# Substitutions in a nanobody designed against cytochrome c2

The target was cytochrome c2 from Alphaproteobacteria.

Target sequence: MAIDRLDAGNKIFSLGVRYNGVVTTAGIVAEDLKADARGQATQILKTIDKVLSHFGTSKGRLLTASLWVSDIRHRAGVNEAWLEWVDQAALPTRATVEAKLADPAMLVEIQVSAAV

Starting nanobody, numbered sequentially: DVQLVESGGGLVHPGGSLRLSCAASGRTSSIRYMGWFRQAPGKDREFVAAISLLSDSTYYADSVQGRFTISRDNDKNSVYLQMNSLKPEDTAVYYCAAGGLYNNVRKAENYDYWGRGTQVTVSS

In silico complex, binder last:
């Protein structure tokens, strides 16, 4: 089975990988870190849509979602963005944990997988 | 590598408009966002606007929000900055920049490629 990759434009990681009918995204953070947690999550979910679309799939085929928040108080804002975005007929498994992220201004990071 | 060429700068009266263009050429397939920064005499280079080439999301400095619009042409490797309601404070050299996805479009250090700049002067 061939491995298909979407380049992130850096030397560190792929933005997404497709193997054996499954797409896994990188951990995605917001492009603009001035946004609050809801705004950062909105940017992230829009990026996830584009990565999944590149591989011929969509949020209607999600399998898993991992969420890291810098502070649990951000969960409510992240959930507002999530509820506006997620396909209620295709809810993935989801874990949300608190973690110190790579930049203090990053409030949330999301990684998903989806079936192709 | 990637080459960026700005155009469209010039002299304009306060309240006027200008449209800047930035053409990207070379190895452009890994570029994930493009943006504009500006530098006024005696000041640090500051963020103006950016567009994600992946999501088409746009981002603006507070000082230009509502007056400037960044856009791109999908069939060309070109990015545009429409500058309306120009003020003397907008006088600066405007630089086009491009980079891979590093997830803070407002920071100049996250852009790998830079143009030579185009002068915008807003004066009576």
């Amino acid at each position: 089975m061939a491995i298909d990759r979407l380049d992130a434009g850096n030397k560190i990681f792929s933005l997404g990988v497709r193997y054996n009918g499954v797409v896994t995204t990188a951990g995605i953070v917001a492009e603009d870190l001035k946004a609050d947690a809801r705004g950062q999550a909105t940017q992230i979910l829009k990026t996830i849509d584009k990565v999944l679309s590149h591989f011929g799939t969509s949020k209607g085929r999600l399998l898993t979602a991992s969420l890291w928040v810098s502070d649990i108080r951000h969960r409510a804002g992240v959930n507002e963005a999530w509820l506006e975005w997620v396909d209620q007929a295709a809810l993935p498994t989801r874990a949300t944990v608190e973690a110190k992220l790579a930049d203090p201004a990053m409030l949330v990071e999301i990684q998903v997988s989806a079936a192709v | 590598d990637v080459q960026l060429v700005e155009s469209g700068g010039g002299l304009v009266h306060p309240g006027g408009s200008l449209r800047l263009s930035c053409a990207a050429s070379g190895r452009t397939s890994s570029i994930r966002y493009m943006g504009w920064f500006r530098q006024a005499p005696g000041k640090d280079r500051e963020f103006v606007a950016a567009i994600s080439l992946l999501s088409d999301s746009t981002y603006y400095a507070d000082s230009v929000q509502g007056r400037f619009t960044i856009s791109r042409d999908n069939d060309k490797n070109s990015v545009y900055l429409q500058m309306n309601s120009l003020k003397p404070e907008d006088t600066a050299v405007y630089y086009c920049a491009a980079g891979g996805l590093y997830n803070n479009v407002r920071k100049a250090e996250n852009y790998d490629y830079w143009g030579r700049g185009t002068q915008v002067t807003v004066s009576s």

All structures and binding outcomes described here were predicted by computer rather than measured.

## L101F, Y102D, N103G

This CDR3 mutant was predicted to be neutral, and the parent sequence was retained. Binder Phe101 kept leucine's backbone hydrogen bonds to target Ala8 and Asn10, while its packing shifted from Glu31 to Ala8 and Ile28. Gly103 gave up asparagine's packing on target Val29, and neither residue at binder position 102 made steady contact.

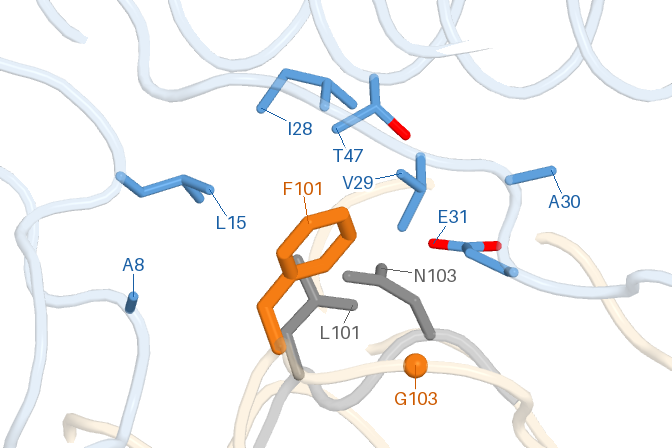
L101F and N103G near target Ala8, Leu15, Ile28 and Val29, with old side chains gray, new ones orange and target residues blue. Dashes in these pictures mark polar contacts in a single prediction; only those that persist from model to model count as bonds in the text.

## R32Y, Y33P, N104F

These substitutions were predicted to be strongly deleterious. In the parent sequence, CDR1 Arg32 hydrogen-bonded to the backbone of target Asp7, Tyr33 had no stable contact, and CDR3 Asn104 lay against target Leu33. The mutant could not be placed reliably, leaving the cause unresolved.

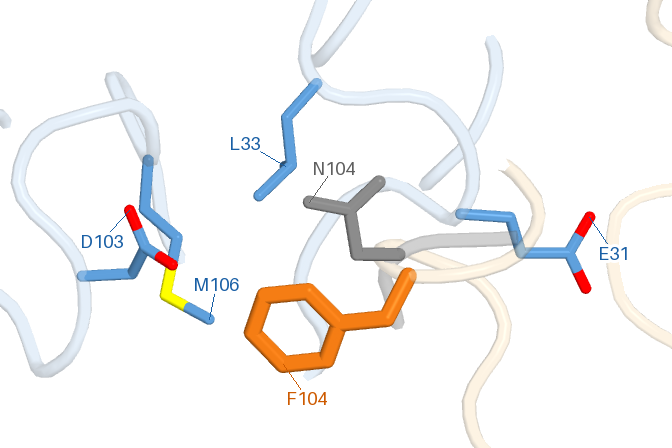
N104F overlaid on the parent pose, near target Leu33, Asp103 and Met106.

## S55E, N103V, R106Y

The mutant scored far below the parent sequence. Binder Ser55 had rested on target Lys46 and Asn103 on Val29, while binder Arg106 had formed a salt bridge with target Asp32. Tyrosine cannot supply that charge, but without a dependable pose this explanation remained tentative.

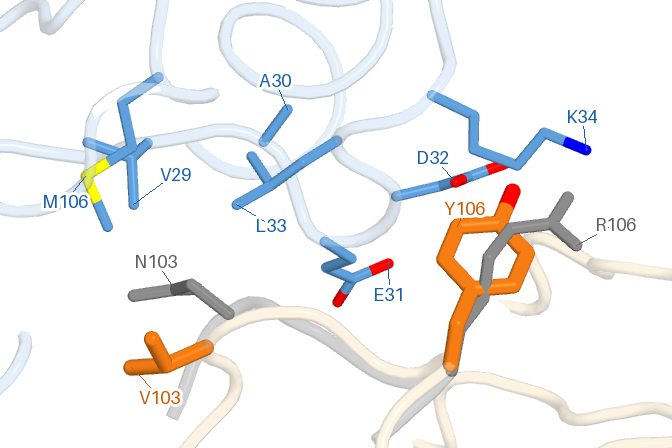
N103V and R106Y overlaid on the parent pose, near target Val29, Asp32 and Lys34.

## G100L, L101Y, N103S

This combination was predicted to be deleterious. Binder Leu100 added packing on target Gly9, but Tyr101 merely lay against Asn10, without leucine's backbone hydrogen bonds or its contact with Leu15. Binder Ser103 lost target Val29. The added bulk may have displaced CDR3.

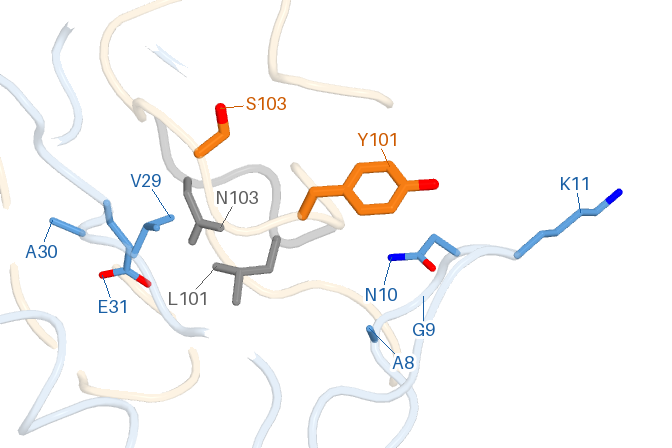
L101Y and N103S near target Ala8, Asn10 and Val29.

## R32Y, N104F

The pair scored below the parent sequence. It replaced the binder residues contacting target Asp7 and Leu33 with aromatic rings. The resulting pose was uncertain, so neither substitution could be singled out.

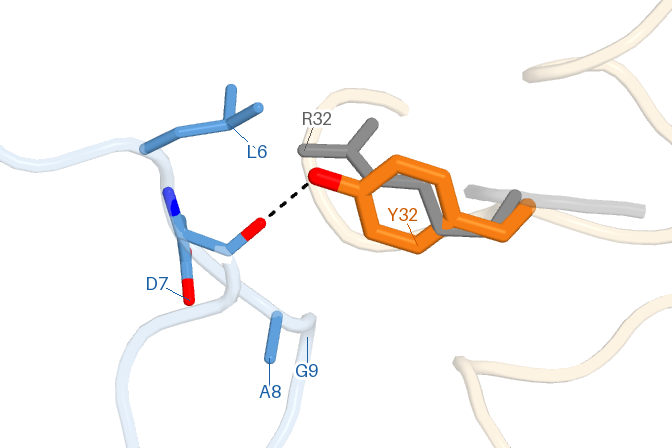
R32Y near target Leu6, Asp7, Ala8 and Gly9.

## S55T, L101F, N103A

This mutant was predicted to be beneficial and became the parent sequence. CDR2 Thr55, one methyl group larger than serine, packed on Thr47 as well as Lys46 of the target helix. Binder Phe101 preserved the backbone bonds and Leu15 contact, while Ala103 only grazed the target. Binder Ser30 and Asn104 gained hydrogen bonds to target Asp7 and Glu31, respectively, suggesting that the loops had settled more closely.

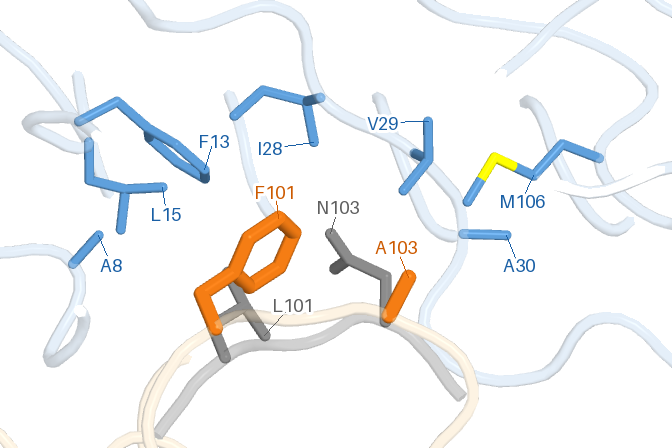
L101F and N103A near target Ala8, Phe13, Leu15 and Val29.

## Y33P, N104F

The mutant scored above the parent sequence and replaced it. Binder Phe104 kept the backbone bond to target Glu31 and extended its packing from Leu33 to Asp103 and Met106, a partly hydrophobic patch suited to a ring. Pro33 lost the packing on Glu31 that tyrosine had acquired. Binder Thr55 now hydrogen-bonded to Glu31, Tyr102 engaged target Ile28 and the Val29 backbone, and Phe101 lay on target Phe13. Both substitutions had appeared in unfavorable mutants, but alongside R32Y and in a different background.

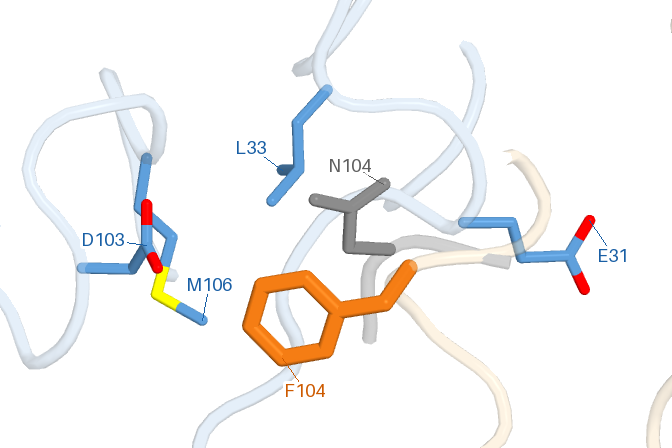
N104F near target Glu31, Leu33, Asp103 and Met106.

## R32Y, Y102G, K107R

These changes were predicted to be deleterious. Binder Tyr32 kept the bond to target Asp7 and added packing, and Arg107 preserved lysine's salt bridge to target Asp103. Gly102, however, lost tyrosine's contacts with target Leu15, Ile28 and Val29, and binder Thr55 and Phe104 lost their bonds to Glu31. These losses probably outweighed the additions, which included renewed contacts from binder Phe101 to target Ala8 and Leu15.

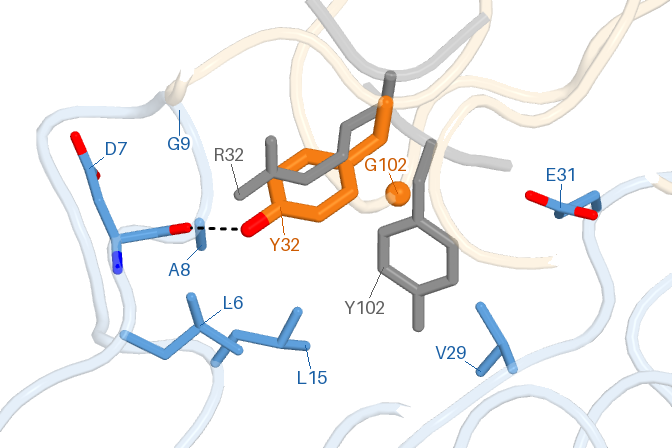
R32Y and Y102G near target Asp7, Ala8, Leu15 and Val29.

## L54F, S57H, Y59L

This CDR2 mutant scored far below the parent sequence. Binder Phe54 packed on target Leu6, Leu15 and the helix, where leucine had made only glancing contact. However, His57 lost serine's hydrogen bond to target Lys46, and Leu59 lost tyrosine's bond to Glu31. Binder Tyr102 also left target Leu15 and Ile28. The new hydrophobic contact apparently could not compensate.

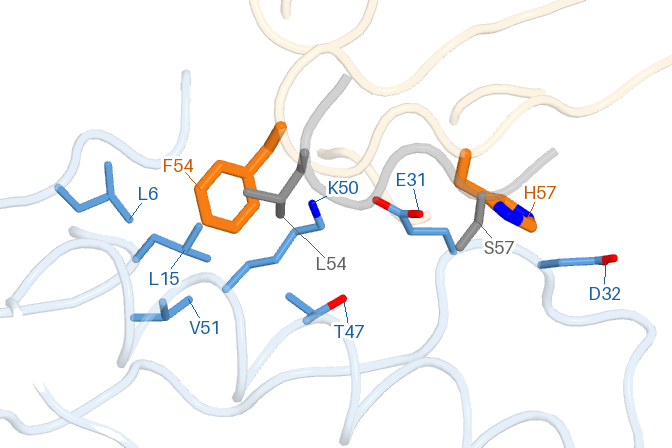
L54F and S57H near target Leu6, Leu15, Glu31 and Thr47.

## L54M, Y102L

A strongly deleterious effect was predicted for this pair. Binder Leu54 had contributed little contact, whereas Tyr102 had both covered a hydrophobic patch and hydrogen-bonded to the target Val29 backbone. A leucine side chain cannot make such a bond, a plausible cause that the unreliable pose could not confirm.

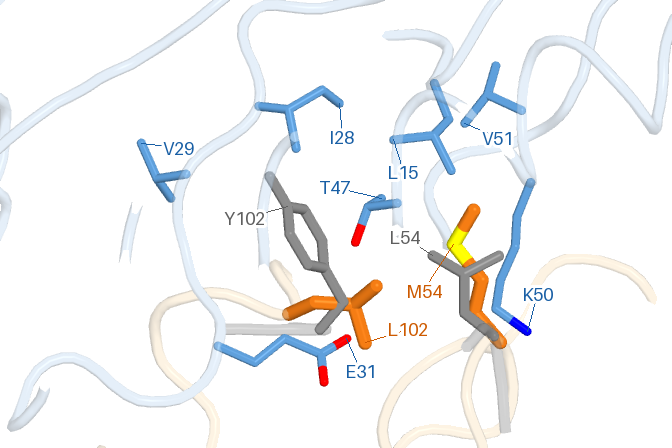
L54M and Y102L near target Leu15, Ile28, Val29 and Lys50.

## R32H, F101L, F104K

The mutant scored below the parent sequence. Binder His32 lost the bond to target Asp7, while Leu101 still packed on Phe13. Lys104 formed a salt bridge with target Asp103 but gave up Met106, and the bridge from binder Lys107 disappeared. One ion pair thus seemed simply to replace another, at the cost of packing.

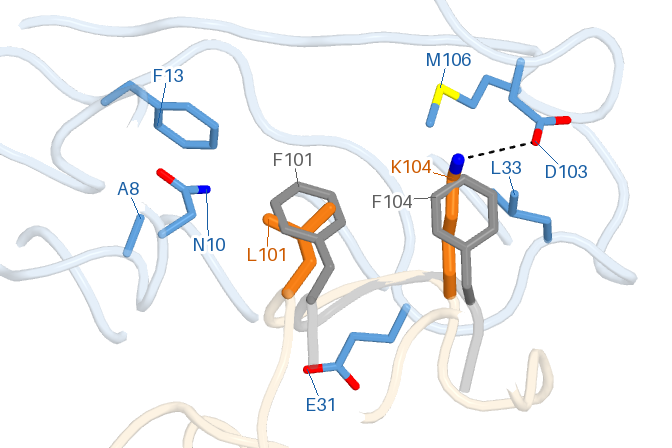
F104K and F101L near target Phe13, Leu33, Asp103 and Met106.

## S52K, S57I, V105N

These substitutions were predicted to be strongly deleterious. Binder Ser52 and Ser57 had hydrogen-bonded to target Glu31 and Lys46, and Val105 had paired its backbone with that of Glu31. No trustworthy pose emerged. Isoleucine lacks the hydroxyl, and lysine, although opposite in charge to Glu31, may have been too long.

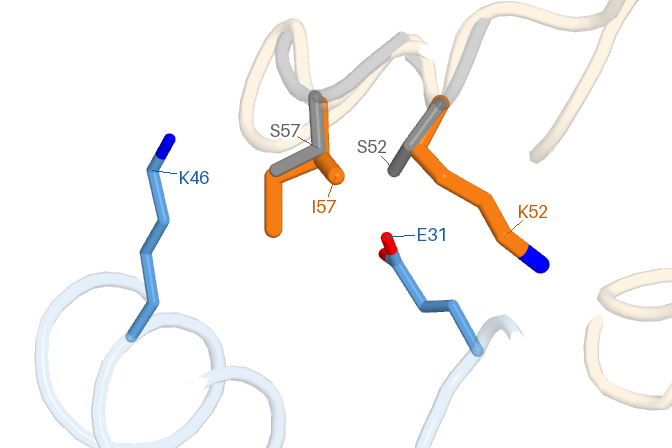
S57I and S52K overlaid on the parent pose, near target Glu31 and Lys46.

## S52N, Y102R

This pair scored far below the parent sequence. Binder Asn52 still hydrogen-bonded to target Glu31, but Arg102 only brushed that residue and abandoned the Leu15, Ile28 and Val29 patch, which is probably ill suited to a charge. Binder Thr55 and Phe104 lost their bonds to Glu31, and framework Asp62 lost its salt bridge with target Lys34.

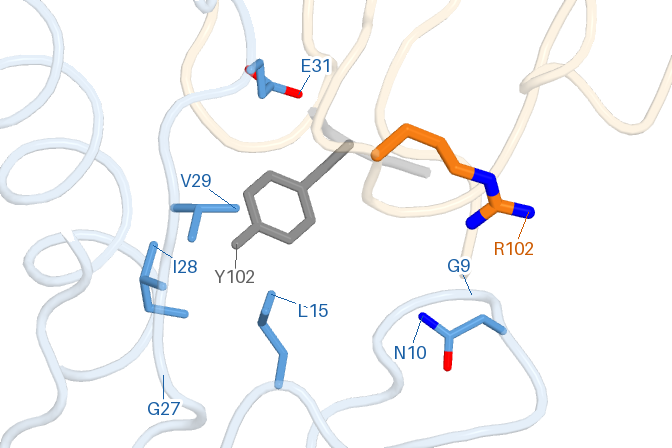
Y102R near target Leu15, Ile28, Val29 and Glu31.

## Y59L, Y102D, V105Q

The predicted effect was strongly deleterious. The mutant lacked the binder Tyr59 hydroxyl that had bonded to target Glu31, the Tyr102 ring, and the compact Val105 that had packed on target Glu31 and Asp32. Its placement was uncertain, so these losses could not be weighed separately.

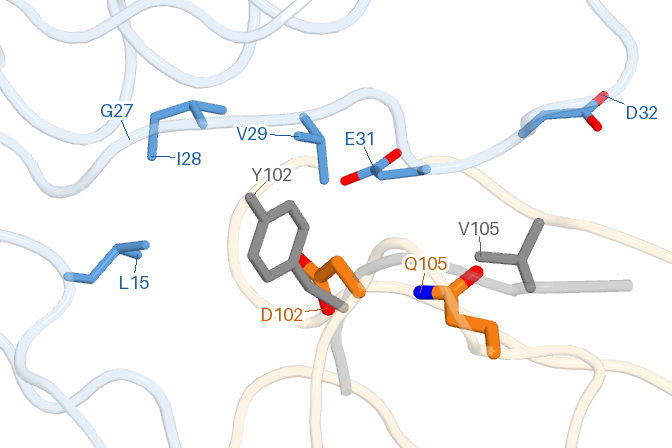
Y102D and V105Q near target Leu15, Ile28, Glu31 and Asp32.

## Y59N, F101V, Y102D

This mutant also scored far below the parent sequence. It removed three binder rings, which had lain on target Gln43, Phe13 and Ile28, among others, and it yielded no reliable pose. Y102D had been tolerated in the first mutant, plausibly because binder Tyr102 had not yet engaged the target.

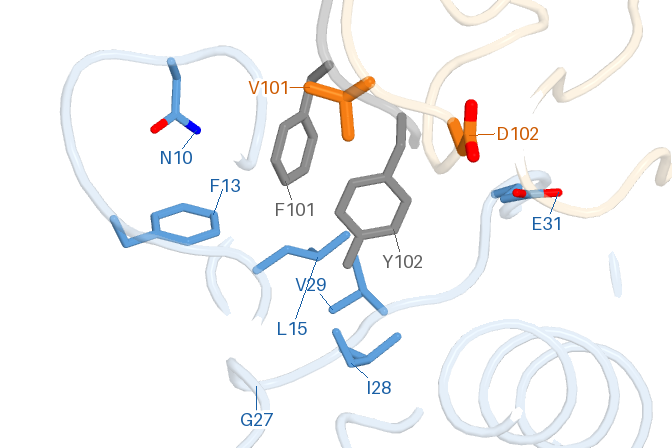
Y102D and F101V overlaid on the parent pose, near target Phe13, Leu15 and Ile28.

## F104N, K107R

The pair was predicted to be deleterious. Binder Arg107 kept the salt bridge to target Asp103, but Asn104 retained only the Leu33 contact, losing the Glu31 backbone bond and the packing on Asp103 and Met106. Binder Phe101, Tyr102 and Val105 also lost contacts, suggesting that the ring at 104 had helped seat CDR3.

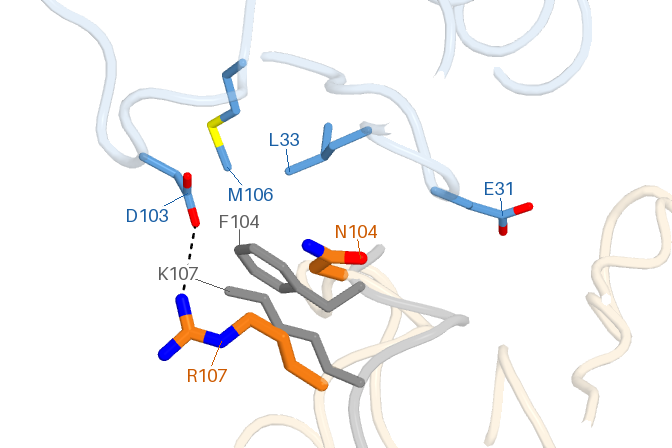
F104N and K107R near target Glu31, Leu33, Asp103 and Met106.

## Final design and preferences of the target

The best design carried Y33P, S55T, L101F, N103A and N104F. It scored far above the starting nanobody and had a confidently predicted interface.

Final sequence: DVQLVESGGGLVHPGGSLRLSCAASGRTSSIRPMGWFRQAPGKDREFVAAISLLTDSTYYADSVQGRFTISRDNDKNSVYLQMNSLKPEDTAVYYCAAGGFYAFVRKAENYDYWGRGTQVTVSS

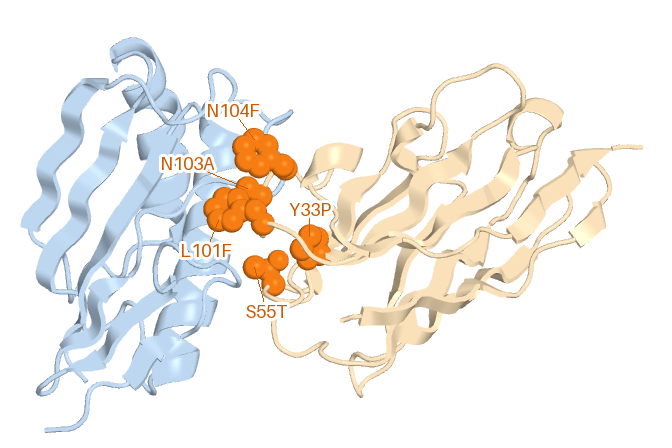
The final complex, with the target pale blue, the binder pale orange and the substituted side chains as orange spheres.

Because substitutions were always combined, preferences at single positions were inferred. The predictions favored a binder centered on target Glu31, with hydroxyl side chains at binder positions 52, 55 and 59 and backbone hydrogen bonds from 104 and 105. Aromatic CDR3 residues covered the neighboring hydrophobic surfaces: Tyr102 on target Leu15, Ile28 and Val29, Phe104 on Leu33 and Met106, and Phe101 on Phe13, where leucine also made contact.

Polar pairs completed the modelled interface. Binder Arg32 bonded to the target Asp7 backbone and Ser57 to Lys46, while binder Asp62, Arg106 and Lys107 formed salt bridges with target Lys34, Asp32 and Asp103, respectively. The predictions disfavored mutants that enlarged binder Ser52 or Ser57, replaced Tyr59, or removed the rings at 102 and 104 once these had engaged the target.